The target is a muscle fatty acid-binding protein from Pancrustacea, one of a family of small intracellular lipid carriers. Its site combines a largely hydrophobic helical patch, including Met28, Val29, Leu30 and Met33, with strand and loop residues around Phe58, Lys59 and Glu74 to Arg79.

Target sequence: MASFVGKKYKLDKSENFDEYMKELGVNMVLRKMGNSVSPTVEVTVDGDTYTMTTTSTFKTSAISFKLGEEFDEETLDGRKVKSIITLDGNKLTQEQKGDKPSTIVREFSDSELITTLTIGAVKSVRVYKAV

Starting antibody Fv: VH: EVQLVQSGPELKKPGASVKVSCKASGYSFAIYIINWVRQAPGQGLEWMGWIINVGGITTYADDFKGRFVFSLDTSVSTAYLQISSLKAEDTAVYYCERQNYPSNWGQGTLVTVSS VL: DIQVTQSPSSLSASVGDRVTITCITSTDVGTELNWYQQKPGKVPKLLISGASLLRPGVPSRFSGSGSGTDFTLTISSLQPEDVATYYCLQEEDEPWTFGQGTKVEIK

The two are predicted to dock like this:
């Protein structure tokens, strides 16, 4: 069982997330909301099914998936995409397919979760601390 | 895709009230805005304001403060526009728009106010 | 309130022509400007957000440009199905404000 399973990570620092959301077409009101929250991320596993839960002041959301298997995802910004998530050590790599592909790389350690979001030439880095 | 279905046309007398509904098909996990947009006969589009589907936050353009009230019932995925003390100048098509990805419009609700 | 002025109010062009519509805002709105298309008898449709981001399913002949106060919607090769009224909307500051619209017709 990976060491990050069951641990909670709360957002501490965020860089260039506004530009990432702009590239997705998120309006300014929703971007201001997204920039103002400090969500908590937790990954749990039941059998071969992973659940990634993101909790903020306004909303709790979750995705459930099996590693390497394509699944249907509705993103918080409203895209309905096919996604695949793979695990290599403590690094989860999420590919969100579609007209504007996006990649989310999550690198877990005992103390931090470093999330790198990429769409086209735009990159955002969001650092979470273990709580 | 998410479809927005609005309530049917309304014929009202001045001074009455109307409640326009805007129901989204299916469940959506996303965070989004519902915009309300008015179009008087033969005229352009006029932004009335928005409501966010979380937190109950609303904003109204100045001309729509007071008699116009937005609400949202997330249990049935339905947004509402209530107009009180109807005036002839309120005669228009009222649109709801879900503004996130995707951006979808309801089909419009004609409200006619005539004596 | 931020005023938004579209030009021209209407235009006629031939199929295949390049069509340009402009919006000018009274104050700097950065890139917070959308373009909408409303075909006759139809509901509006979002074409472009953030001044230049083409929305999914919108034909590539549509493009948007500009920042600050001056914005342009371009149709590189006008098609018969592009007959519509086009609106811009600024989203920098509430109240959000539409331009008055530009009616596009085929000669």
């Amino acid at each position: 069982m990976a060491s990050f399973v069951g641990k909670k990570y709360k957002l501490d620092k965020s860089e260039n997330f506004d530009e990432y959301m702009k590239e997705l077409g998120v309006n300014m009101v929703l971007r201001k909301m997204g920039n103002s929250v400090s969500p908590t991320v937790e990954v749990t596993v039941d059998g071969d099914t992973y659940t990634m839960t993101t909790t903020s002041t306004f909303k709790t959301s979750a995705i459930s998936f099996k590693l390497g298997e394509e699944f249907d995802e509705e993103t918080l910004d409203g895209r309905k995409v096919k996604s695949i998530i793979t695990l290599d050590g403590n690094k989860l790599t999420q590919e969100q397919k579609g007209d504007k592909p996006s990649t989310i790389v999550r690198e877990f350690s005992d103390s931090e979760l470093i999330t790198t979001l990429t769409i086209g030439a735009v990159k955002s880095v969001r650092v979470y601390k273990a709580v | 895709e998410v479809q927005l279905v609005q309530s049917g046309p309304e014929l009202k007398k001045p001074g009455a009230s109307v409640k326009v509904s805007c129901k989204a098909s299916g469940y959506s996990f996303a965070i989004y805005i519902i915009n309300w947009v008015r179009q008087a006969p033969g005229q352009g589009l006029e932004w009335m304001g928005w409501i966010i589907n979380v937190g109950g936050i609303t904003t109204y353009a100045d001309d729509f403060k007071g008699r116009f009230v937005f609400s949202l019932d997330t249990s049935v995925s339905t947004a509402y526009l209530q107009i009180s003390s109807l005036k002839a100048e309120d005669t228009a098509v009222y649109y709801c728009e879900r503004q996130n990805y995707p951006s979808n419009w309801g089909q419009g609700t004609l409200v006619t106010v005539s004596s | 309130d931020i005023q938004v002025t579209q030009s021209p109010s209407s235009l006629s062009a031939s199929v295949g022509d390049r069509v340009t519509i402009t919006c000018i805002t009274s104050t700097d709105v950065g890139t917070e400007l959308n373009w909408y298309q409303q075909k006759p008898g139809k509901v509006p449709k979002l074409l472009i957000s953030g001044a230049s981001l083409l929305r999914p399913g919108v034909p590539s002949r549509f493009s948007g440009s500009g920042s600050g106060t001056d914005f342009t919607l371009t149709i590189s090769s006008l098609q018969p199905e592009d007959v519509a009224t086009y609106y811009c909307l600024q989203e920098e500051d509430e109240p959000w404000t539409f331009g008055q619209g530009t009616k596009v017709e085929i000669k």

Numbering runs sequentially along each chain. Antibody residues are marked heavy or light, and all others belong to the target. Every structure and binding effect here is computed, not measured. Each design makes one substitution in the baseline, the best design so far.

What does heavy Pro102→Ala do in CDR-H3, where the proline only grazes Gly78? It is predicted to be beneficial, and this design becomes the baseline. Alanine makes no lasting target contact, but heavy Ala30 now packs against Leu76, while heavy Asn100 loses touch with Leu30. Removing the rigid ring may let the loops settle differently.

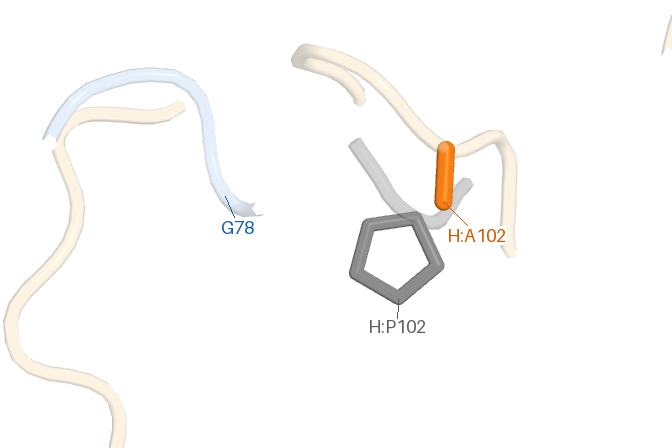
Heavy Pro102→Ala beside Gly78, with the old side chain in gray, the new one in orange and target residues in blue. The close-ups each come from a single predicted structure, whose polar contacts are dashed; the text goes by what most predictions agree on, which may be fewer bonds.

How does heavy Asn100→Arg fare, given that this CDR-H3 asparagine rests on Asp77 and hydrogen-bonds to its backbone? Predicted binding is reduced. Arginine reaches Val26, Leu30 and Asp77 and bonds to the Leu76 backbone, but forms no salt bridge. Heavy Ala30 and Ile31 lose their hold on Leu76, including a backbone hydrogen bond, so the long side chain probably displaces its neighbors.

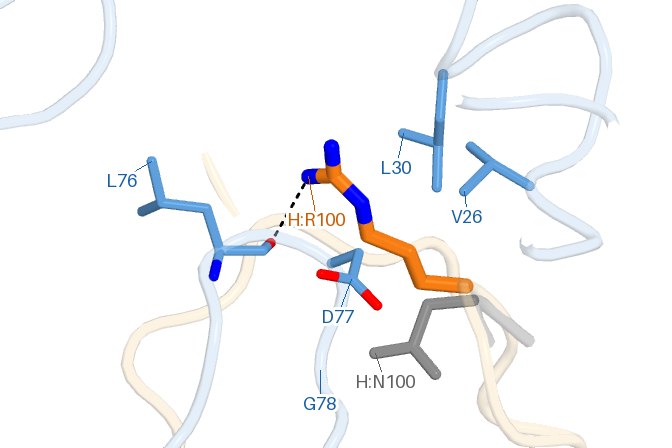
Heavy Asn100→Arg with Val26, Leu30, Leu76, Asp77 and Gly78.

Next door, heavy Gln99 lies against Asn27 and hydrogen-bonds to it, so what follows from heavy Gln99→Gly? The design is predicted to bind more weakly. Glycine bonds to Asn27 through its backbone and heavy Gly26 gains a bond to Lys80, but the packing on Asn27 goes, as does that of heavy Ala30 on Leu76. Losing the side chain likely leaves a gap and a looser loop.

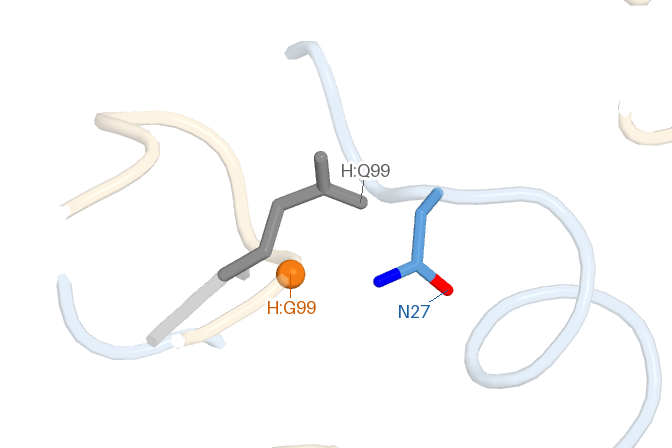
Heavy Gln99→Gly beside Asn27.

What about heavy Tyr32→Leu in CDR-H1, where the tyrosine just brushes Leu30? The predicted effect is strongly negative. Leucine has no stable target contact, and the surrounding packing shifts: heavy Ile31 trades Lys59 for Leu30, heavy Ile33 gains Val29, heavy Ala30 leaves Leu76 and heavy Ile52 leaves Leu30. Direct contact cannot explain so large a drop; the aromatic ring may support the shape of the binding loops.

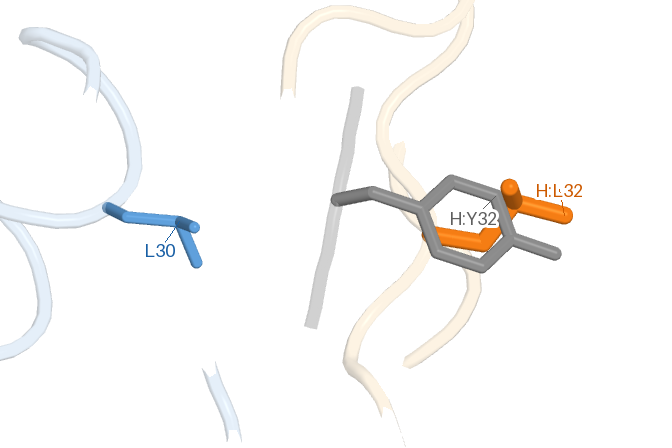
Heavy Tyr32→Leu near Leu30.

Does light Pro56→Asn matter in CDR-L2, where the proline makes only glancing contact with Asp99? It is predicted to be neutral, so the proline stays. Asparagine packs and hydrogen-bonds with Asp99, and light Arg55 bonds to the Gly25 backbone, while heavy Ile52 loses Leu30. Polar bonds at the rim may do little more than replace bonds to water.

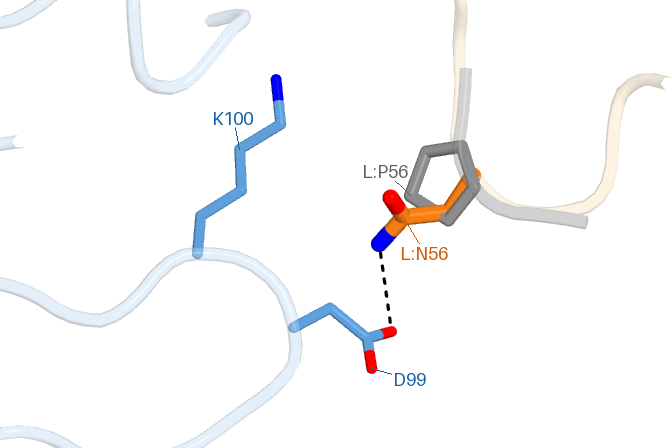
Light Pro56→Asn with Asp99 and Lys100.

In CDR-H2, heavy Val54 nestles against Met33 and Phe58; what is the result of heavy Val54→Arg? This design underperforms in silico. Arginine gives up both hydrophobic contacts and brings its positive charge close to Lys59, and heavy Ala30 slips off Leu76. Lost packing and charge repulsion are the likely costs.

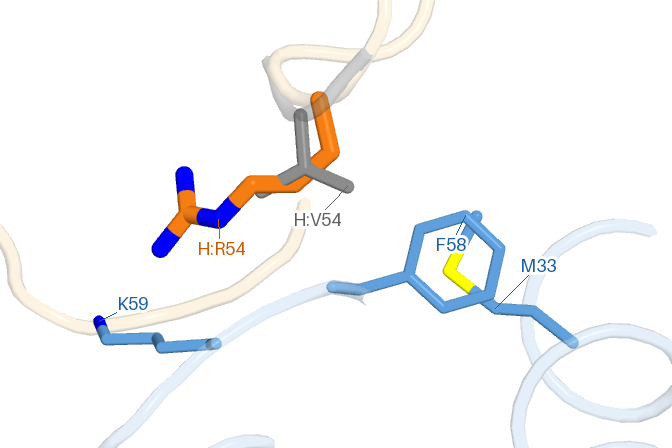
Heavy Val54→Arg with Met33, Phe58 and Lys59.

How does heavy Gln99→Glu compare with the glutamine, which both packs and bonds with Asn27? Predicted binding is unchanged, and the baseline stands. Glutamate keeps the packing without the hydrogen bond. Taken with the glycine result, this suggests that filling the space matters more than the bond.

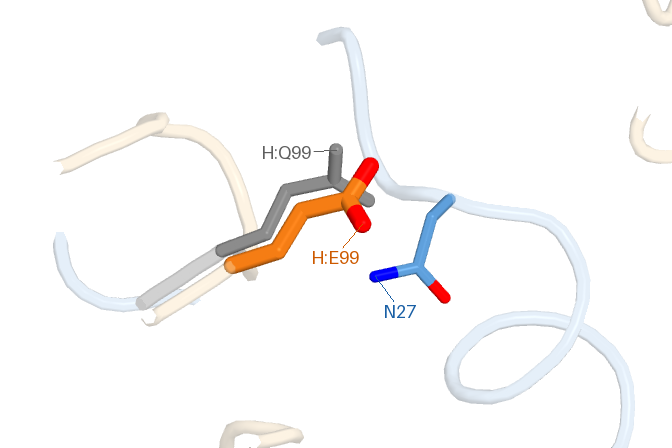
Heavy Gln99→Glu beside Asn27.

What happens with heavy Ala30→Leu, at the CDR-H1 position that touches Leu76? The substitution is predicted to be deleterious. Leucine contacts Glu74, Leu76 and Gly78, and heavy Ile31 and Ile33 gain packing on the helical patch. However, heavy Ser28 and Phe29 both lose hydrogen bonds to Glu74, and heavy Ile31 stops packing on Leu76. The extra bulk seems to pry the loop away from the strand.

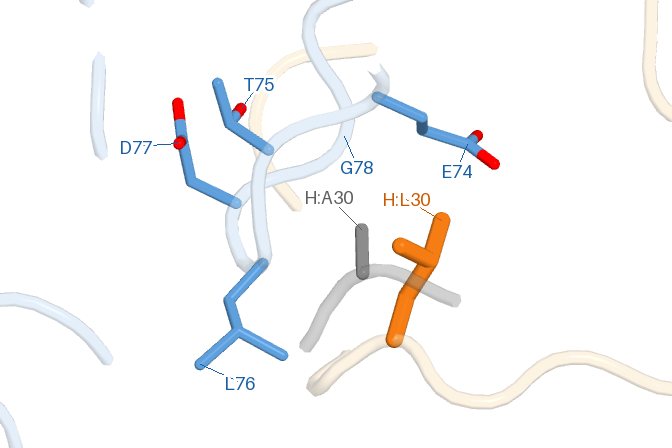
Heavy Ala30→Leu with the stretch from Glu74 to Gly78.

And heavy Asn100→Ser, which replaces the amide that packs and bonds with Asp77? Predicted binding is about the same, so asparagine is retained. Serine only skims Gly25, Leu30, Asp77 and Gly78. Heavy Tyr101 gains packing on Gly78, while a few contacts elsewhere lapse. The bond to Asp77 appears dispensable when the replacement is small and polar.

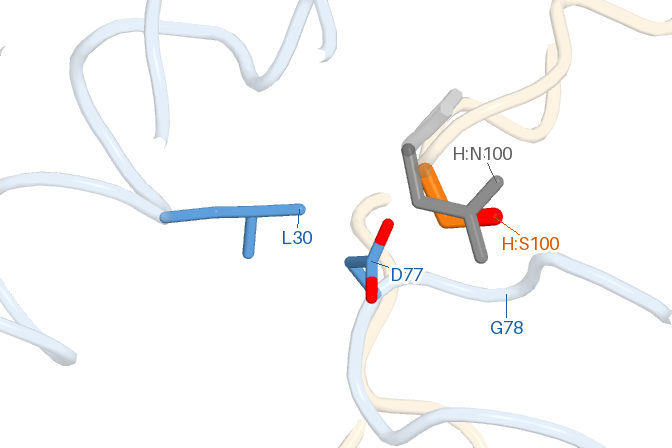
Heavy Asn100→Ser with Leu30, Asp77 and Gly78.

Heavy Ser28 in CDR-H1 hydrogen-bonds to Glu74, so where does heavy Ser28→Ile lead? The design is predicted to bind more weakly. Isoleucine bonds to Glu74 only through its backbone, although heavy Phe29 gains packing there. A hydroxyl is probably a better partner for the carboxylate than a hydrocarbon is.

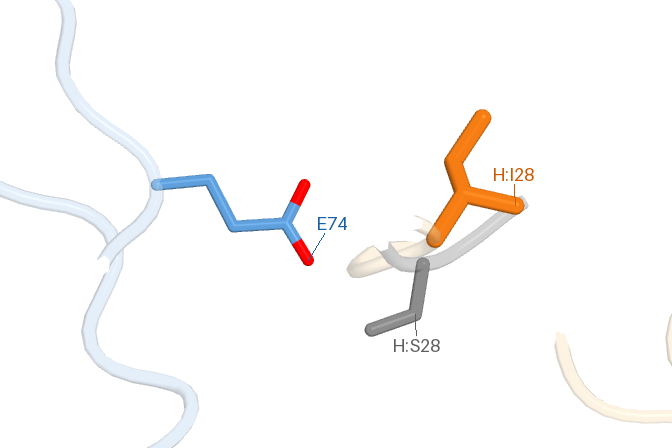
Heavy Ser28→Ile beside Glu74.

What is the effect of heavy Ile52→Thr in CDR-H2, where isoleucine sits against Leu30 and Met33? It is predicted to be neutral and is not carried forward. Threonine makes only faint contact with Val29 and Met33, and heavy Ala30 loses Leu76. The contacts do not explain this tolerance, though threonine does preserve the branched shape.

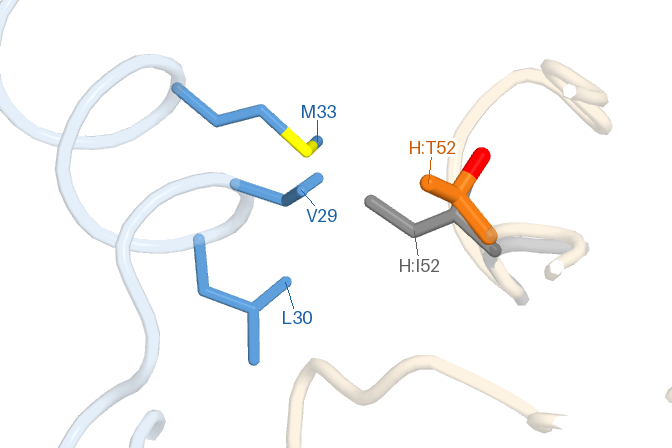
Heavy Ile52→Thr with Val29, Leu30 and Met33.

How does heavy Asn100→Ile play out at the position bonded to the Asp77 backbone? The predicted effect is negative. Isoleucine skims the same residues as serine did; heavy Ile31 loses packing on Leu76, while heavy Phe29 gains some on Glu74. Since serine also lacks the bond, the likelier problem is a bulkier, nonpolar side chain beside a polar loop.

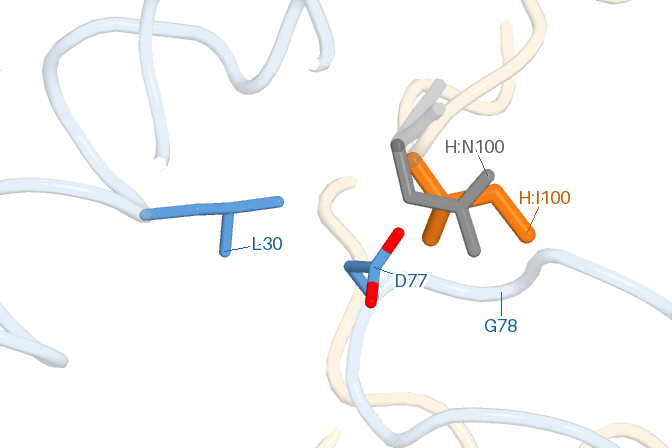
Heavy Asn100→Ile with Leu30, Asp77 and Gly78.

What comes of heavy Phe29→Ile, at a CDR-H1 residue whose backbone hydrogen-bonds to Lys59 and Glu74? It outperforms the baseline in silico and takes its place. Isoleucine keeps both bonds and adds packing on Glu74, although heavy Ile31 loses packing on Lys59 and Leu76, and heavy Ile52 on Leu30. The more compact side chain may fit better against the strands.

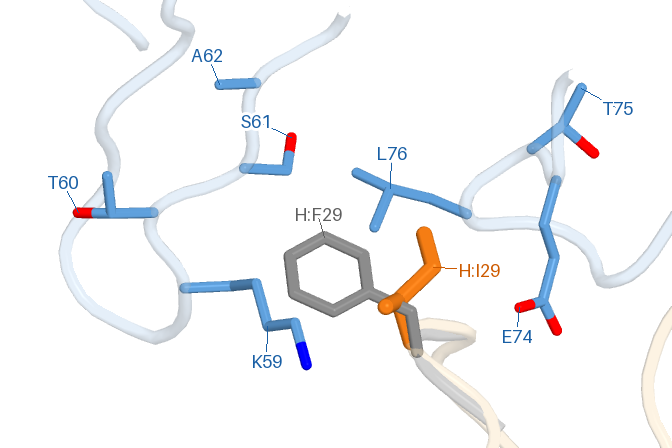
Heavy Phe29→Ile with Lys59 to Ala62 and Glu74 to Leu76.

Does light Gly30→Glu change anything in CDR-L1, where the glycine has no persistent target contact? Predicted binding is unchanged, and glycine stays. Glutamate finds no steady partner either, presumably because it lies too far from the target.

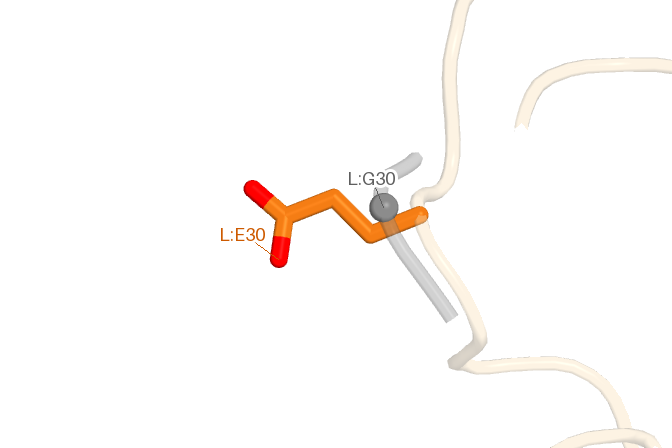
Light Gly30→Glu, with no target residue near enough to be drawn.

The best design carries heavy Pro102→Ala and heavy Phe29→Ile. It is predicted to bind far more tightly than the starting antibody, with a confidently modelled interface.

Final sequence: VH: EVQLVQSGPELKKPGASVKVSCKASGYSIAIYIINWVRQAPGQGLEWMGWIINVGGITTYADDFKGRFVFSLDTSVSTAYLQISSLKAEDTAVYYCERQNYASNWGQGTLVTVSS VL: DIQVTQSPSSLSASVGDRVTITCITSTDVGTELNWYQQKPGKVPKLLISGASLLRPGVPSRFSGSGSGTDFTLTISSLQPEDVATYYCLQEEDEPWTFGQGTKVEIK

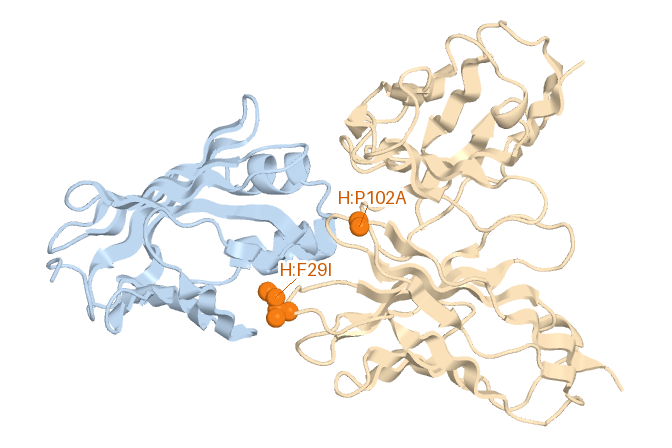
The final complex, with the target in pale blue, the antibody in pale orange and the changed side chains as orange spheres.

The predictions favor a binder that hydrogen-bonds to the target's strands and loops while covering its helical patch. CDR-H1 does best with a hydroxyl at heavy 28 for Glu74, isoleucine at heavy 29 with its backbone bonded to Lys59 and Glu74, a small residue at heavy 30, and tyrosine at heavy 32. The backbones of heavy Ile31 and Tyr101 pair with Leu76 and Asp77. CDR-H3 prefers a glutamine-sized side chain at heavy 99, a small polar one at heavy 100, and alanine over proline at heavy 102.

Heavy Ile33, Trp50, Ile52 and Val54, with light Trp96, cover Val29, Leu30, Met33 and Phe58, though heavy 52 tolerates threonine. Light Glu32 forms salt bridges with Lys22 and Arg31, an arrangement no substitution tested. The predictions argue against positive charge at heavy 54 near Lys59, bulk at heavy 30 or 100, a hydrocarbon at heavy 28, and removing the heavy 99 side chain. Above all, they favor keeping heavy Tyr32, despite how little of the target it touches.